# Fitting an antibody Fv to an anti-sigma factor antagonist

This site on an anti-sigma factor antagonist from Bacteroidota mixes leucine, isoleucine, valine and methionine with polar side chains and exposed backbone. A binder has to cover the greasy surface without burying polar groups that lack a partner. All structures are computed, and every change in binding is a model's judgment of the interface rather than a measurement.

Target: MAFEIRKNDKYTLVKVNTDRLDTNNAPELKSELVVINNNGEKNIVLDLSSVTYCDSSGLRSVLVANRLCEDAIGTFILCGLQPDVENLVKISMLHTVLLITDTVEEAEELLEKKENL

Starting Fv: VH: DVQLQESGPSLVKPSQTLSLTCSVTGDTKSLIQYSWIRKFPGNRLEYMGYVLPIDFTNYNPSLKSRISITRDTSKNQYYLDLNSVTTEDTATYYCANNALLYWGQGTLVTVSA VL: DIVLTQSPATLSVTPGNSVSLSCRASQSISNELHWYQQKSHESPRLLIKYASTLESGIPSRFRGRGRGTRFRLSINSVETEDFGMYFCQQANRSPLTFGGGTKLEIK

Numbering is sequential along each chain. Binder residues carry VH or VL, and all others belong to the target.

At the start, VH L52, VH I54 and VH F56 in CDR-H2 cover a patch that includes target L59, L63 and L94. Both chains surround target M93, while CDR-L3 hydrogen-bonds to the stretch from H95 to L98.

## The rim of the interface

The first candidate is VH N58D, at a CDR-H2 asparagine that grazes target V97. It is predicted to bind more tightly and becomes the best design so far. The aspartate also just grazes V97, so local contacts do not explain the gain. Elsewhere, VL E32 forms a salt bridge with target K90.

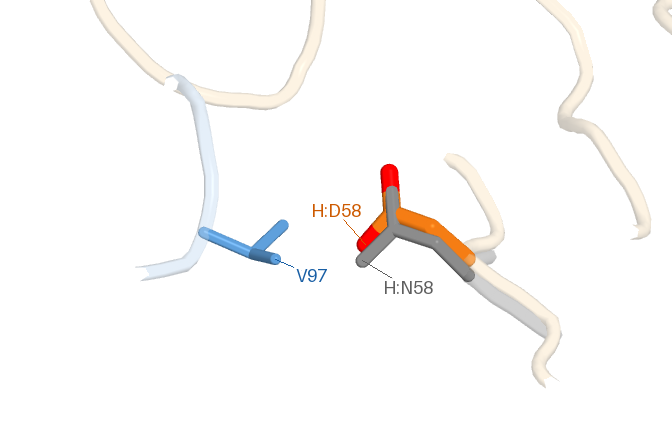
VH N58D near target V97, with the old side chain gray, the new one orange and the target blue. Throughout, dashed lines are the polar contacts of just the one model drawn; the text counts only contacts that most of the models share.

VH S30N changes a CDR-H1 serine that has no lasting contact with the target. Predicted binding is about the same, and the serine stays. The asparagine finds no partner either. The salt bridge to target K90 disappears, which suggests that it contributes little.

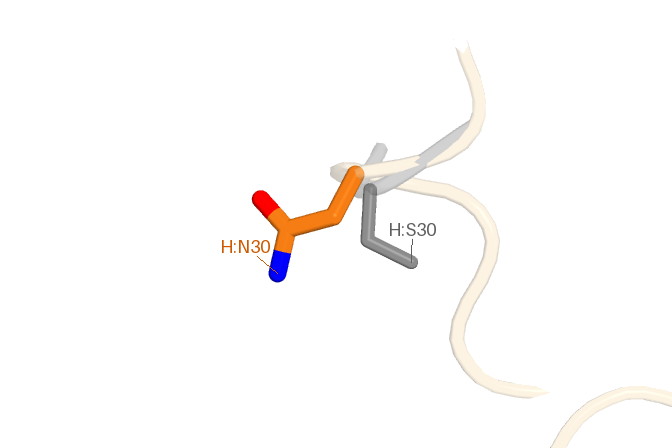
VH S30N, with no target residue close enough to draw.

VL E32D shortens the glutamate that makes this salt bridge. The candidate is expected to bind about as well and is set aside. The aspartate gives up target K90 and only brushes H95, again implying that the ion pair is dispensable.

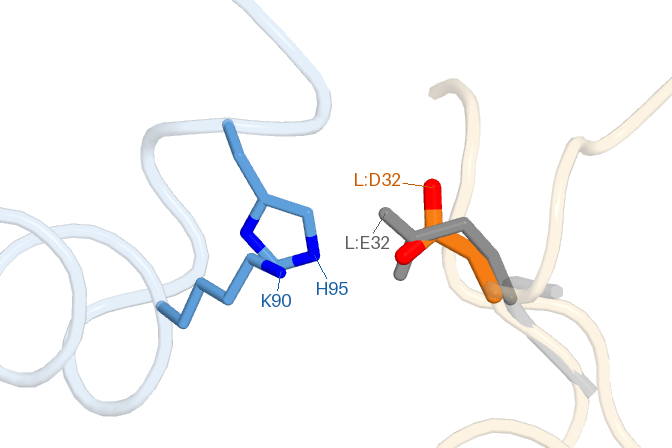
VL E32D with target K90 and H95.

In CDR-L2, VL Y50M replaces a tyrosine resting on target K90. The prediction hardly moves, so the tyrosine remains. Methionine scarcely reaches K90, the salt bridge is lost, and VL R93 stops packing against target T96. None of these contacts seems decisive.

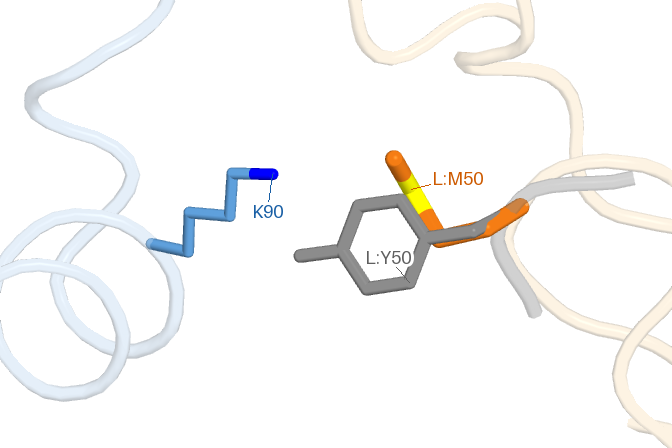
VL Y50M with target K90.

VL N92Q lengthens a CDR-L3 amide in glancing contact with target H95 and T96. No real change in binding is predicted, and the mutation is dropped. Glutamine skims the same residues, so its extra reach apparently adds nothing.

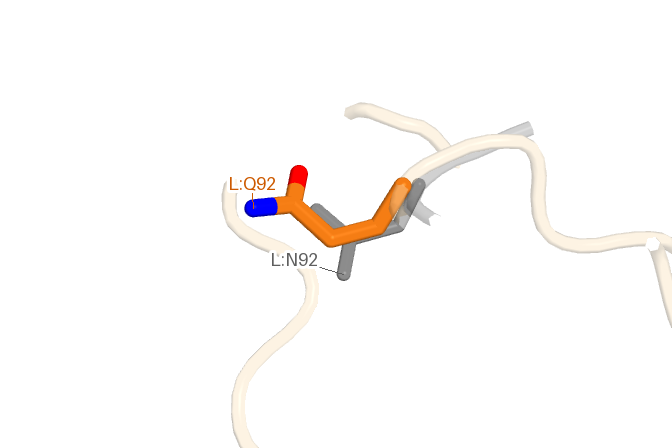
VL N92Q, with no target residue near enough to show.

VH P53D alters a CDR-H2 proline that makes no consistent target contact. This candidate is expected to be a stronger binder, and the mutation joins VH N58D in the best design so far. The aspartate also stays clear of the target, and the K90 salt bridge is lost. Contacts do not account for the gain, though removing proline's backbone constraint may let the loop settle differently.

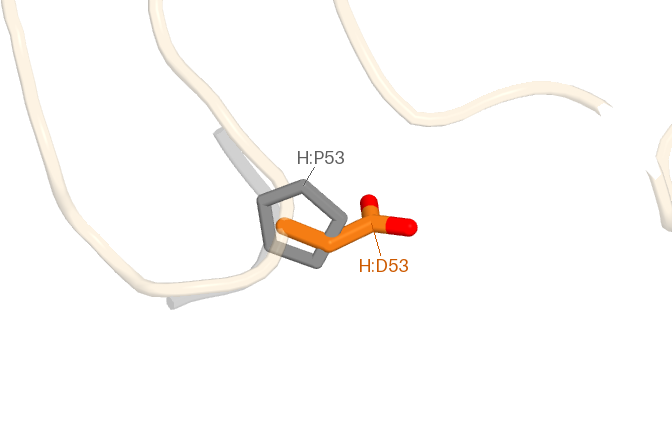
VH P53D, with no target residue within drawing range.

VL Y50W puts a larger ring in place of the tyrosine lying against target K90. Predicted affinity is essentially level, and the tyrosine is kept. Tryptophan touches both K90 and H95, so covering more of this edge appears to bring little.

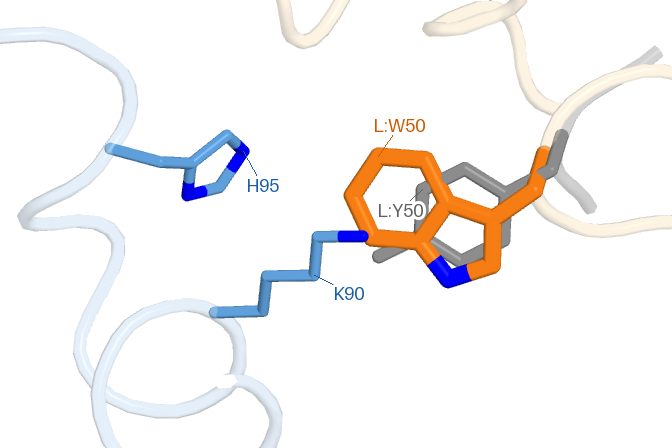
VL Y50W with target K90 and H95.

## Around target M93 and the neighboring helices

VH N98L replaces a CDR-H3 asparagine that packs against target I91. The model predicts tighter binding, and the mutation is carried forward with the two aspartates. The leucine lies against target M93, a good nonpolar match.

The wider interface shifts too. VH L31 gains target S56, L59 and L88, while VH I32 leaves I91, VH I54 leaves S56, and VH Y50 loses its hydrogen bond to the M93 backbone. Better burial of the methionine is a plausible cause, although the rearrangement may contribute.

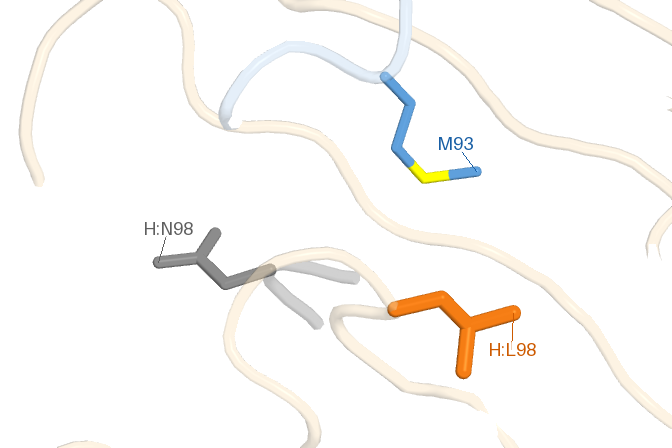
VH N98L with target M93, the old binder laid onto the new pose.

Nearby, VH L100R introduces a charge where leucine has no stable target contact. Binding is expected to stay much the same, and the leucine is retained. Arginine merely grazes target I91, probably too lightly to matter.

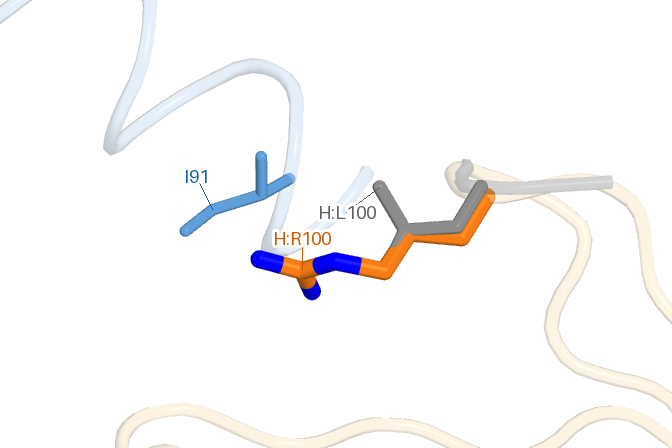
VH L100R with target I91.

VH I54T puts a smaller, more polar residue where isoleucine covers target L59, R60 and L63. It is predicted to bind about equally well and is not adopted. Threonine keeps only R60, and VH L31 loses target S56, L59 and L88. Other contacts may compensate: VH I32 meets target I91 and S92, and VH Y50 regains its hydrogen bond to M93.

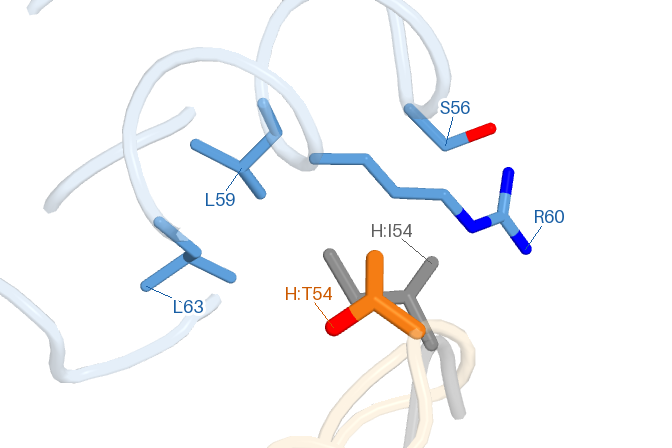
VH I54T with target S56, L59, R60 and L63.

VH S35G removes a side chain that just reaches target M93. With predicted binding little changed, the serine stays. Glycine makes no regular contact, while VH A99 picks up target M93 and VH I54 picks up S56. The serine hydroxyl seems unnecessary for the interface.

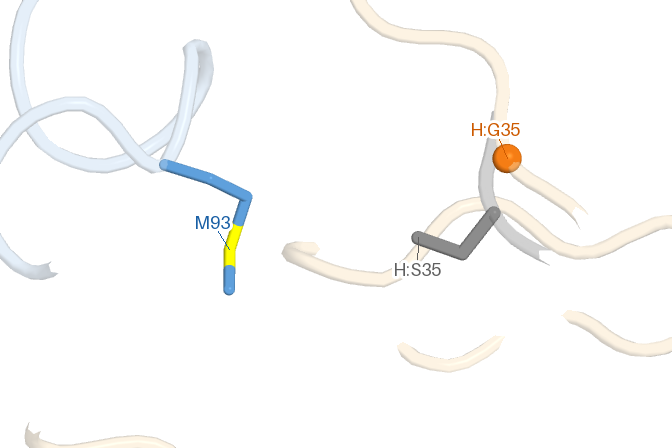
VH S35G with target M93.

## The VL and VH flanks

VL A91P changes a CDR-L3 alanine whose backbone hydrogen-bonds to target H95. The candidate is expected to be neither stronger nor weaker and is left aside. The bond survives, presumably because it uses the carbonyl, which proline also offers.

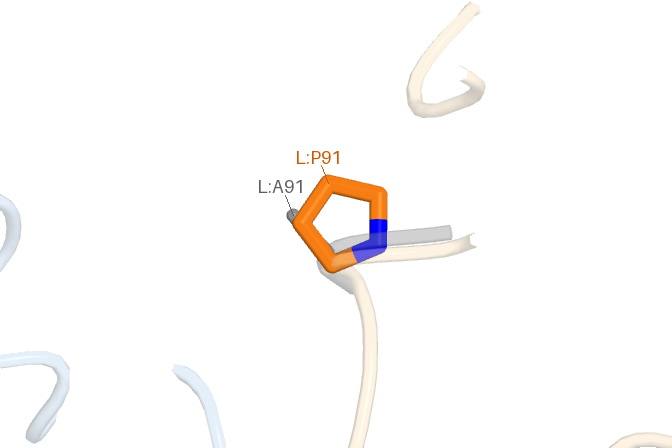
VL A91P, with no target residue close enough to appear.

VH L31I moves the branch point of the side chain that covers target S56, L59 and L88. Modelled binding is comparable, so the leucine remains. Isoleucine trades L59 for S92, VH Q33 gains a hydrogen bond to the target I91 backbone, and VH Y50 packs against S92. This looks like an even exchange.

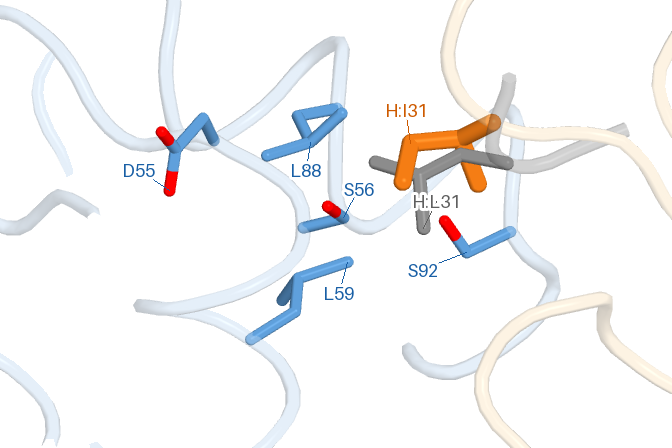
VH L31I with target D55, S56, L59, L88 and S92.

VH F56L replaces the ring that spans target L63, L94 and V97. This candidate is predicted to bind far more weakly and is rejected. Leucine holds only L63, apparently lacking the breadth to bridge the hydrophobic patch. VH L31 also loses its contacts while VH I32 and VH Y50 gain some. The same shift accompanies VH I54T at no predicted cost, which points to the missing ring as the likely cause.

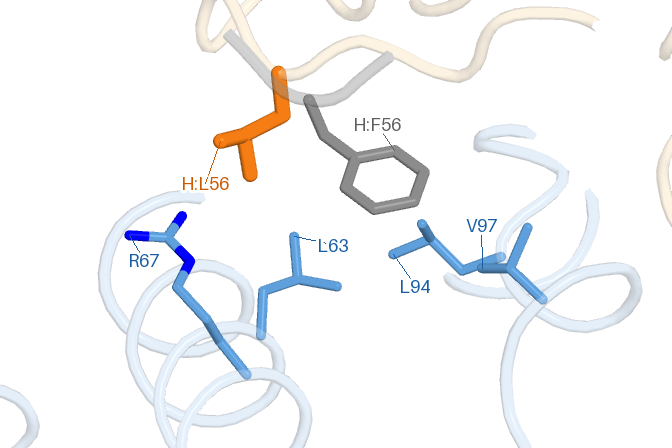
VH F56L with target L63, R67, L94 and V97.

VL E32L removes the charge from a residue that, in the best design so far, only brushes target H95. Expected affinity is about unchanged, and the glutamate stays. Leucine touches H95 just as lightly, suggesting a position too peripheral for its chemistry to matter much.

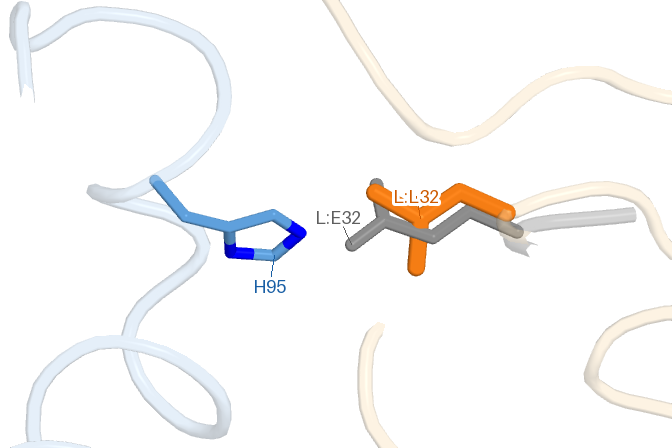
VL E32L with target H95.

VL S94M enlarges a serine that sits against target T96 and shares a backbone-to-backbone hydrogen bond with it. The result is expected to be a weaker binder, so the serine is kept. Methionine preserves both interactions and reaches target M93, but VL L96 loses M93, and VH L31 loses S56 and L59. The longer side chain may crowd out existing packing.

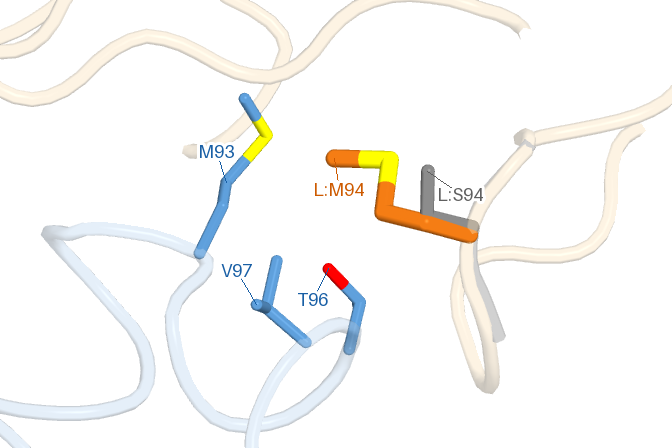
VL S94M with target M93, T96 and V97.

## The whole interface

The best design overall is VH N58D/P53D/N98L with VL unchanged. It is predicted to bind far more tightly than the starting Fv, and its interface is modelled with confidence.

Final Fv: VH: DVQLQESGPSLVKPSQTLSLTCSVTGDTKSLIQYSWIRKFPGNRLEYMGYVLDIDFTDYNPSLKSRISITRDTSKNQYYLDLNSVTTEDTATYYCANLALLYWGQGTLVTVSA VL: DIVLTQSPATLSVTPGNSVSLSCRASQSISNELHWYQQKSHESPRLLIKYASTLESGIPSRFRGRGRGTRFRLSINSVETEDFGMYFCQQANRSPLTFGGGTKLEIK

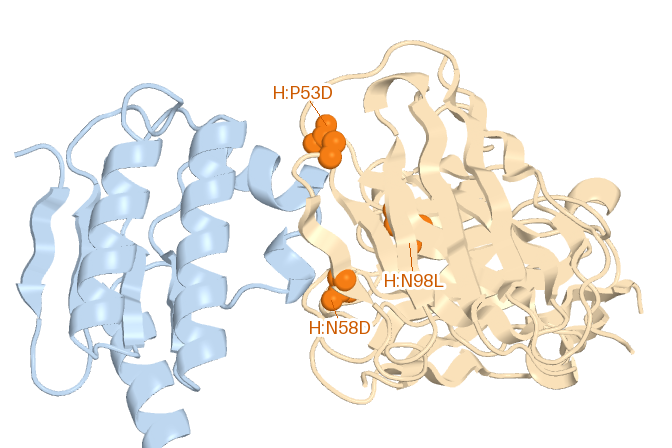
The final complex, with the target pale blue, the binder pale orange and the side chains that differ from the start as orange spheres.

The predictions favor a broad aromatic side chain at VH F56, over target L63, L94 and V97, and a nonpolar one at VH L98, against target M93. VH Q33, VH Y50 and VL L96 also surround that methionine. VH L31, VH L52 and VH I54 extend the hydrophobic cover, though isoleucine is tolerated at VH 31 and threonine at VH 54. Aspartate is favored at VH 53 and VH 58 for reasons the contacts leave open, although VH D58 does pack against target V97 in the final model.

In CDR-L3, the favored design keeps hydrogen bonds from VL A91, VL R93 and VL S94 to the target stretch from H95 to L98, with a small side chain at VL 94. The predictions argue against shrinking VH F56 or adding bulk at VL S94, and they show little reward for extra contact or charge pairing around target K90.